Student: The target is a DUF5105 domain-containing protein from Porphyromonas. The site is mostly helical, with adjoining loops and strands, and the binder is a nanobody, numbered sequentially along its chain.

Target: MLIGLLLATLTSCGGKDPKEVAEEAVKAELNGDLEQFYDLLTQEDKDAMTLENFKHFYTIPDELADAIELIPEVKESIKVDKFTSSVNGETATVTYFIYLPDLEKIGNLSLEDAKTILSMKSHRLKDLPEEIQNKIKESVKKDGVPTRSYDRSLKLKREGDEWRVFLDLANQVNSRMVKSVYVQNN

Starting nanobody: QVQLQESGGGLVQPGGSLRLSCAASGFTYSSPVESWVRQAPGEGREWVSWINTDDGKTYYADSVKGRFTIARDNVKNTLYLLMDSLKSDDTAVYYCAKNGLDENAQPKLYWGQGTQVTVSS

This is the structural model for those sequences.
Amino acid sequence: MLIGLLLATLTSCGGKDPKEVAEEAVKAELNGDLEQFYDLLTQEDKDAMTLENFKHFYTIPDELADAIELIPEVKESIKVDKFTSSVNGETATVTYFIYLPDLEKIGNLSLEDAKTILSMKSHRLKDLPEEIQNKIKESVKKDGVPTRSYDRSLKLKREGDEWRVFLDLANQVNSRMVKSVYVQNN
Amino acid sequence: QVQLQESGGGLVQPGGSLRLSCAASGFTYSSPVESWVRQAPGEGREWVSWINTDDGKTYYADSVKGRFTIARDNVKNTLYLLMDSLKSDDTAVYYCAKNGLDENAQPKLYWGQGTQVTVSS
Repeated sequence: MLIGLLLATLTSCGGKDPKEVAEEAVKAELNGDLEQFYDLLTQEDKDAMTLENFKHFYTIPDELADAIELIPEVKESIKVDKFTSSVNGETATVTYFIYLPDLEKIGNLSLEDAKTILSMKSHRLKDLPEEIQNKIKESVKKDGVPTRSYDRSLKLKREGDEWRVFLDLANQVNSRMVKSVYVQNN
Repeated sequence: QVQLQESGGGLVQPGGSLRLSCAASGFTYSSPVESWVRQAPGEGREWVSWINTDDGKTYYADSVKGRFTIARDNVKNTLYLLMDSLKSDDTAVYYCAKNGLDENAQPKLYWGQGTQVTVSS
């Protein structure tokens, strides 16, 4: 009994696999629990960005926040599924599907309405003419929230006995958008 | 495609002023937070300032507080950093940064190419 209890104790600590860690991180992200999400990051990422800055950069996009505020059903339309992990030594990749509202199709707006929106000083959903906002609400009641699926992936690294999400925040700071030697001769 | 393009850097004497600009385009979904980050030679990155374009809240690193001002022109979709009372310690490459979703709806922090600011007597 004592030997079995000791062995069980030695095998039970910190045993979340990469898929479980990724699921926890994605759930935290989607719920806006950015402190929890940050806690699941590698130390390398935490050294590259403070929690305060992380909370400001990894907030929900404006377009989704506006849509959720106007039409609560939009939040219910955001789903994730089909998490699959692949482990290679000290690294892992977890892939999954995310379903987001298709904001281009929401409201089933006419070309005329789209032109009106494009001519406005603000494209925030809450700033649209009430008539257009009501069309969006009625379309959701009638047809639901249109959604689109996307293939997402997360990278993870082993840190001791635990897996941590690796966003590579240090390299994102130094990353160049579409850069080549040939472009610089312009 | 997402593009961030900085401009306005240059050589300036201590005590001088510069205005940096960052034009952003191509974001489908994006965070309301836009920032300036600098990197001096041989040093790590320093988050200089950010602004939340929804509520106007701002942040400044202690090293620049009272000397730098971040501002946003929503009509031109352009972020500014107004730098006054420049010191040699402000010499760095300055990047603008913005978080948004890529084509796979992955959150990604996007960076411009950077603009050099050099403060020397």

Tutor: All structures and binding outcomes here are computed, not measured. Each nanobody mutant is built on and compared with the reference, the best design so far.

Student: In CDR2, W50 hydrogen-bonds to target N53 and rests on H56; in CDR3, E103 grazes target Y150. How does W50Y/E103Y affect binding strength?

Tutor: Predicted strength decreases. No reliable pose emerges; tyrosine may cover target H56 less well, but either edit could be responsible.

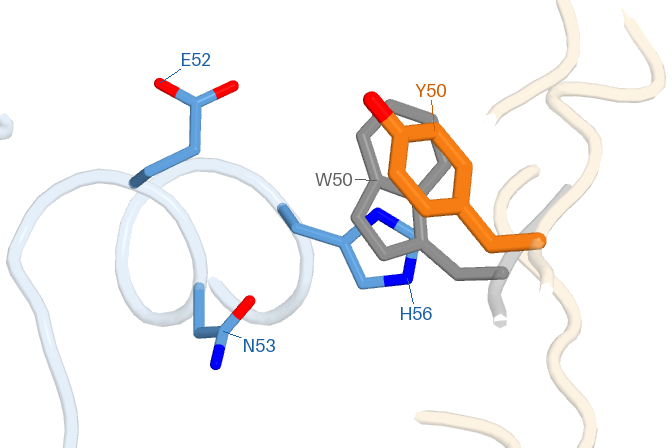
W50Y is shown near target N53 and H56, with the old side chain gray, the new one orange and target residues blue. Dashes in these pictures mark polar contacts in a single prediction; only those that persist from model to model count as bonds in the text.

Student: CDR1's V33 touches target H56 and F57, while CDR3's Q106 meets target R152 and hydrogen-bonds to the S153 backbone. Does V33Q/Q106D weaken binding?

Tutor: Yes, it is predicted to. The pose is uncertain, but added polarity beside aromatic rings or aspartate's shorter reach could hurt.

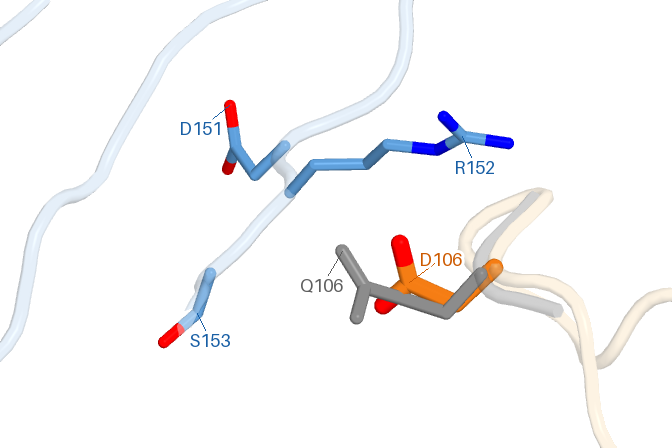
Q106D is shown with target D151, R152 and S153.

Student: CDR2's K57 has no lasting target contact. What affinity change is expected for K57T?

Tutor: None to speak of. Threonine makes no lasting contact either, and the reference stays.

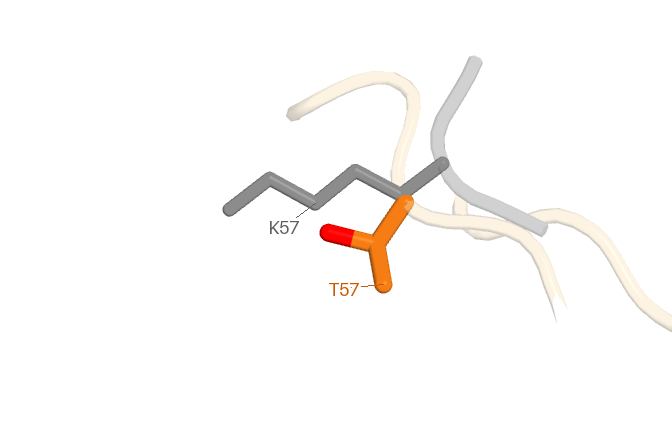
K57T is shown with no target residue close enough to draw.

Student: CDR1's Y29 lies against target P61, E63, L64 and L103 and hydrogen-bonds to the P101 backbone. Does Y29F favour or disfavour complex formation?

Tutor: It is favoured in the model, and this becomes the reference. The pose shifts, and phenylalanine keeps the packing without the hydrogen bond. This largely nonpolar patch may prefer a plain ring.

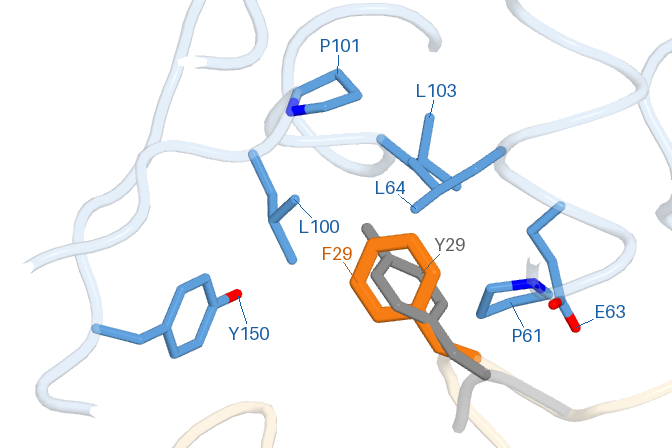
Y29F is shown among target P61, L64, P101 and L103.

Student: Neither T53 nor T58 in CDR2 steadily touches the target. Is T53K/T58Y likely to reinforce the interaction?

Tutor: No, it is likely left as is, and neither edit is kept. In a shifted pose, binder Y58 stays free while K53 pairs with target D62, a gain perhaps cancelled by the target's positive R124.

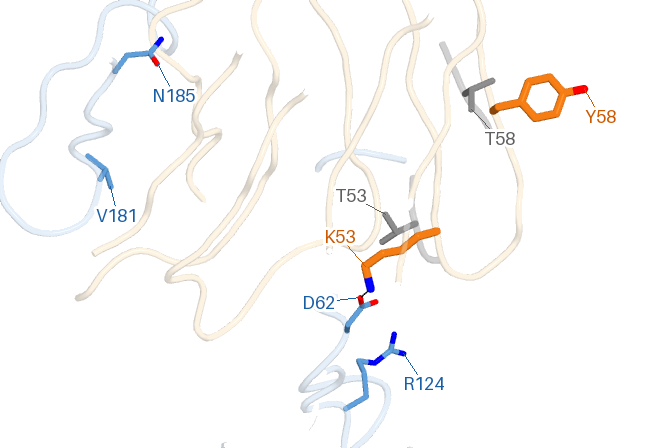
T53K/T58Y is shown with target D62, R124, V181 and N185.

Student: CDR1's F27 and CDR2's Y59 also lack stable contacts. Any binding penalty from F27I/Y59H?

Tutor: Yes, a predicted penalty. There is no dependable pose, and the contacts don't explain the loss.

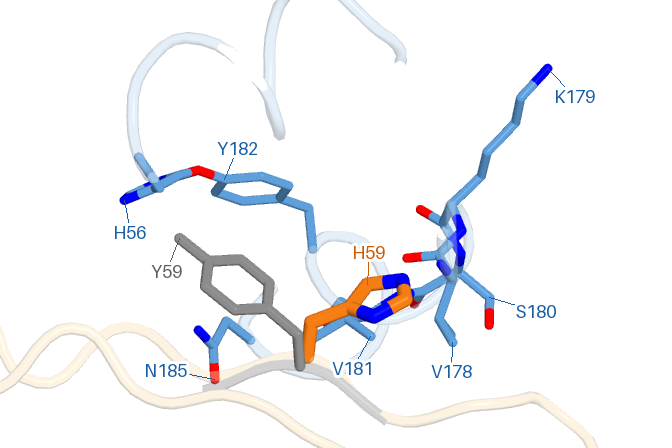
Y59H is laid onto the reference pose near target H56, V181 and Y182.

Student: CDR1's S31 brushes target H56, F57, T59 and D62. What does S31V do to binding strength?

Tutor: Computed strength falls sharply. With no trustworthy pose, the cause is unclear.

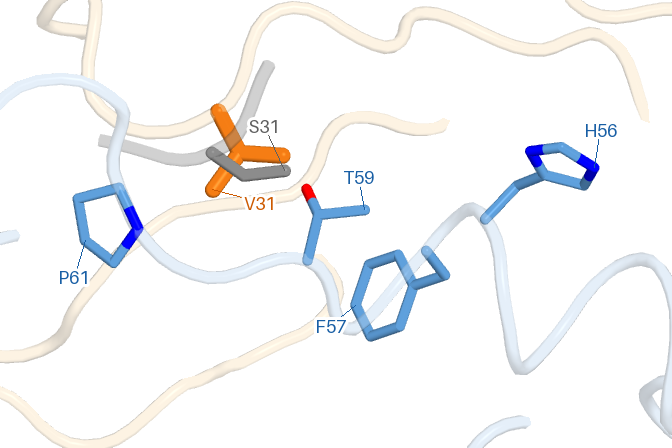
S31V is shown beside target H56, F57, T59 and P61.

Student: CDR1's S30 makes backbone hydrogen bonds with target D62 and E63, and CDR3's N99 rests on target F57. Does S30R/N99D weaken binding?

Tutor: Yes, greatly, by prediction. The pose is unresolved; arginine might crowd the backbone pairing, or aspartate might bury a charge against the ring.

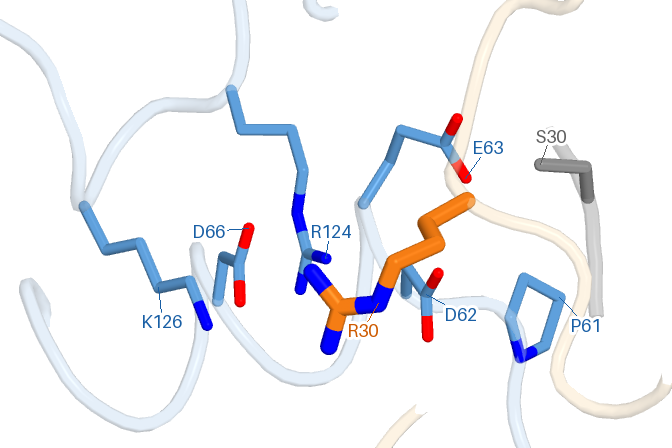
S30R is laid onto the reference pose near target D62, E63 and R124.

Student: CDR2's D54 forms a salt bridge with target R124 but sits near the negative D62, and binder N99 touches target F57. What is the expected affinity change for D54R/N99P?

Tutor: A large increase, giving a new reference. Binder R54 forms salt bridges with target D62, D66 and E69, bonds to the D62 backbone and touches A65. Binder P99 still meets target F57, and binder L109 gains a backbone bond to target Q172. Matching the acidic helix plausibly outweighs repulsion from target R124, though proline may also help by stiffening CDR3.

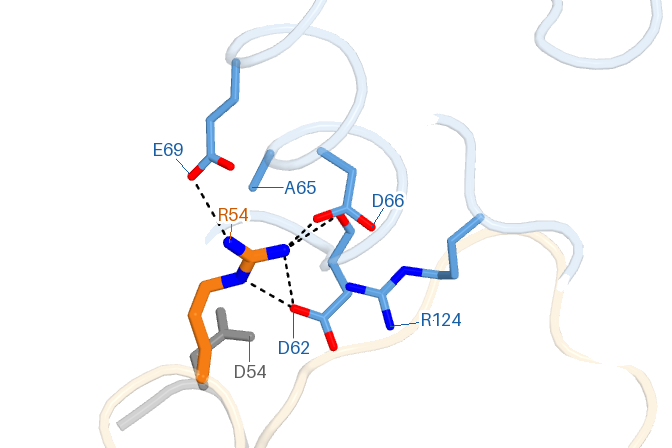
D54R is shown with target D62, D66, E69 and R124.

Student: CDR3's L101 leans on target P61. Is complex formation favoured or disfavoured by L101E?

Tutor: Strongly disfavoured in the model. The pose moves, glutamate hardly reaches that proline, and binder F29 loses target L64 and L100. A charge probably suits this nonpolar spot poorly.

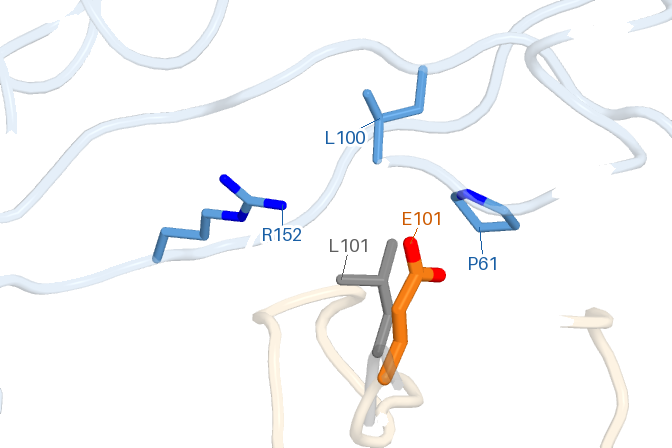
L101E is shown near target P61, L100 and R152.

Student: In CDR1, F29 contacts target P61, E63, L64, L100 and L103, and binder P32 meets target T59 and D62. Is F29Y/P32N likely to reinforce the interaction?

Tutor: No, it is likely undermined severely. The binder shifts, its Y29 keeping only target P61 and its N32 just skimming target D62. The hydroxyl may be unwelcome, and losing proline may loosen the loop.

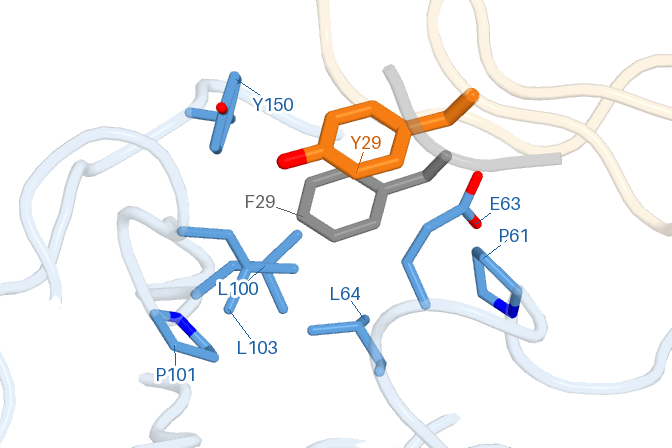
F29Y is shown among target P61, L64, L100 and L103.

Student: CDR1's T28 grazes target E63, and CDR2's N52 has no regular partner. Any penalty from T28I/N52D?

Tutor: Yes, a large predicted one. Isoleucine only brushes target E104. Aspartate hydrogen-bonds to target H56, but the pose changes and binder R54 loses its bridges to target D62 and D66, possibly a poor trade.

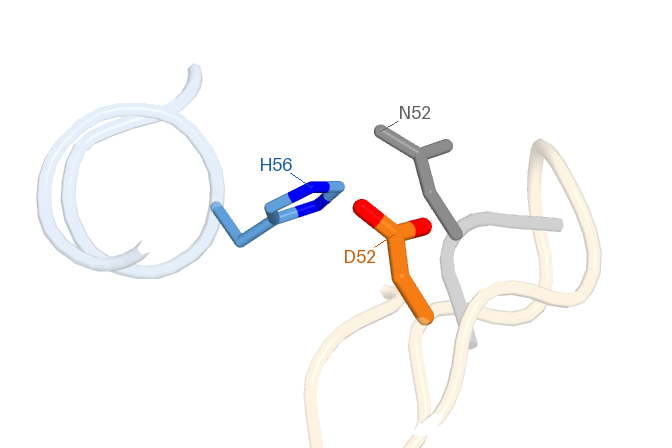
N52D is shown beside target H56.

Student: With binder L101 resting on target P61, how does L101Y affect binding strength?

Tutor: Modelled strength decreases. Tyrosine keeps that contact and bonds to the target's T59 backbone, but binder F29 loses target L64, L100 and L103 as the pose shifts. The ring may be too bulky.

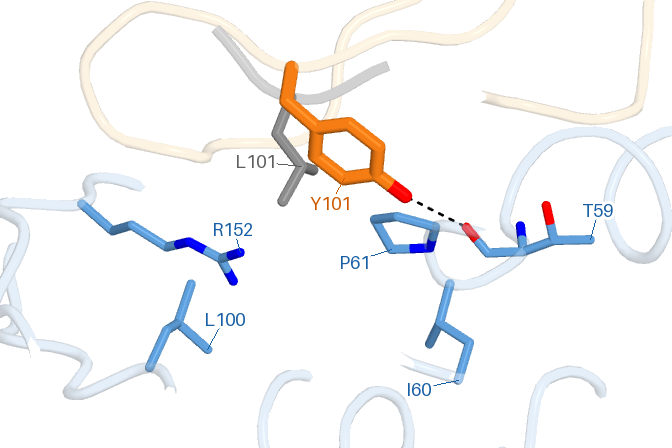
L101Y is shown with target T59, P61 and L100.

Student: Binder S31 now lightly touches target H56 and T59, and binder K57 remains free. Does S31V/K57T weaken binding?

Tutor: No, predicted binding strengthens, and this becomes the reference. Valine settles on target F57 and threonine on target H56, while binder W50 and N52 gain hydrogen bonds to target N53 and H56, respectively. Singly, on earlier references, S31V fares far worse and K57T is neutral, so the benefit probably depends on their pairing or on the changed background, now including D54R/N99P.

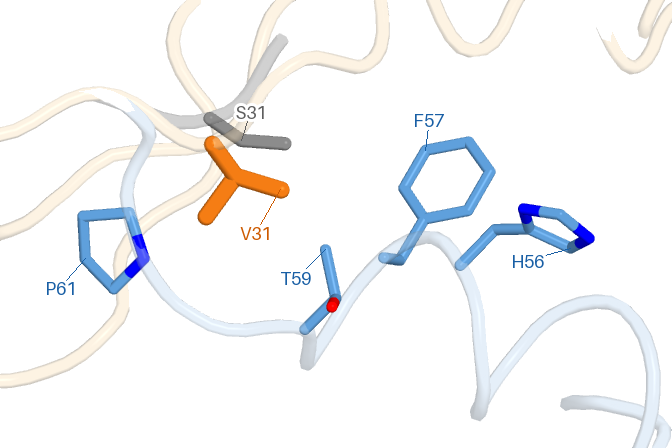
S31V is shown with target H56, F57, T59 and P61.

Student: Binder F29 sits against the target's P61 and leucine patch, and binder E103 skims target Y150. What affinity change is expected for F29K/E103I?

Tutor: A large decrease. In an altered pose, lysine scarcely meets target P61 and E63, and isoleucine only skims target Y150. Lost aromatic packing seems the likelier cause, though it isn't isolated.

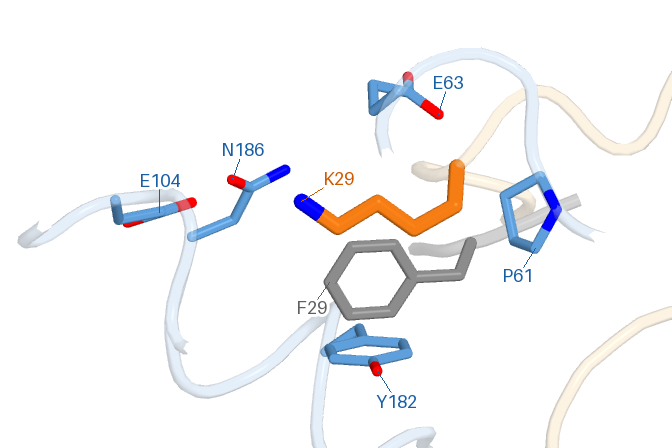
F29K is shown near target P61, E63 and E104, with the old binder laid onto the new pose.

Student: Besides its backbone bonds, binder S30 now has a side-chain hydrogen bond to target E63; binder E103 still grazes target Y150. Does S30E/E103D favour complex formation?

Tutor: No, the prediction strongly disfavours it. Aspartate still grazes target Y150, but glutamate keeps only the backbone bonds, and binder F29 and V31 lose some packing. Repulsion from target D62 and E63 may unsettle CDR1.

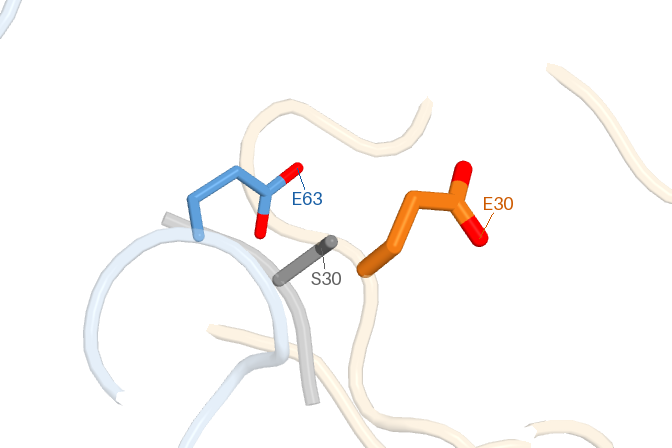
S30E is shown beside target E63.

Student: CDR3's A105 lies on target Y150, its backbone bonding to target R152. Is A105G likely to reinforce the interaction?

Tutor: No, it is likely much undermined. Glycine keeps the bond but loses the packing, and binder R54 loses its bridges to target D66 and E69. The methyl group probably both fills space and steadies the loop.

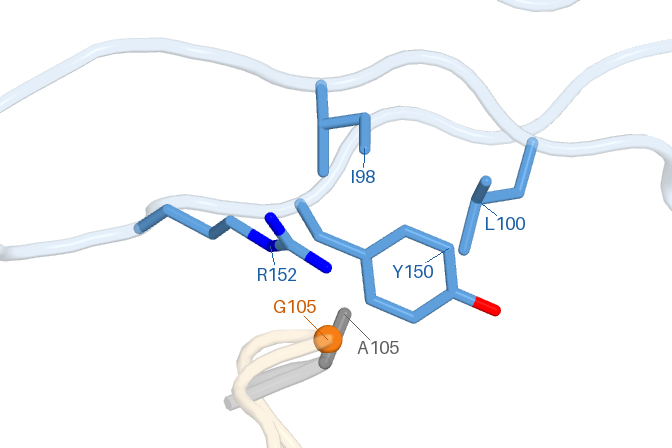
A105G is shown with target I98, L100, Y150 and R152.

Student: Binder S30 bonds to target D62 and E63, and binder L101 touches target P61. Any penalty from S30D/L101Y?

Tutor: Yes, a heavy computed penalty. Aspartate lacks serine's side-chain bond and sits near the like-charged target D62. Tyrosine retains target P61, but the pose moves and binder F29 again loses the leucines. Both edits may contribute.

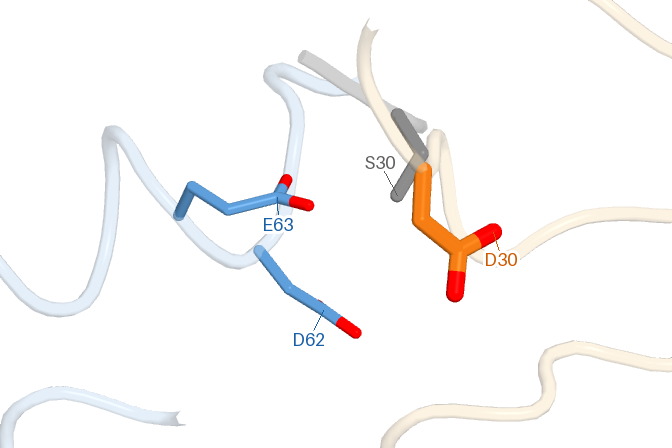
S30D is shown beside target D62 and E63.

Student: Which design ranks best overall?

Tutor: Y29F/S31V/D54R/K57T/N99P, predicted to bind far better than the start, with a confidently modelled interface.

Its sequence: QVQLQESGGGLVQPGGSLRLSCAASGFTFSVPVESWVRQAPGEGREWVSWINTRDGTTYYADSVKGRFTIARDNVKNTLYLLMDSLKSDDTAVYYCAKPGLDENAQPKLYWGQGTQVTVSS

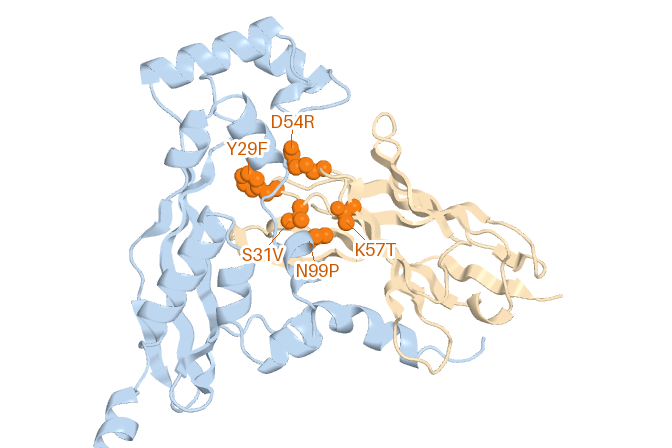
The final complex shows the target in pale blue and the binder in pale orange, with side chains that differ from the start as orange spheres.

Student: What does this target want from a binder?

Tutor: The predictions favour nonpolar side chains of fitting size: binder F29 on the target's P61 and leucine patch, binder L101 on that same proline, and binder A105 on target Y150. Around target H56 and F57, the best design places V31, V33, W50, T57 and P99, though valine at 31 depends on context. Among polar residues, the predictions favour a small, neutral S30 pairing with target D62 and E63, and a positive R54, seen only together with P99, facing target D62, D66 and E69.

They argue against tyrosine at binder position 29, glutamate or tyrosine at 101, and glycine at 105. Less certainly, since those edits come in pairs, they also discourage charges at 29, 30 and 52.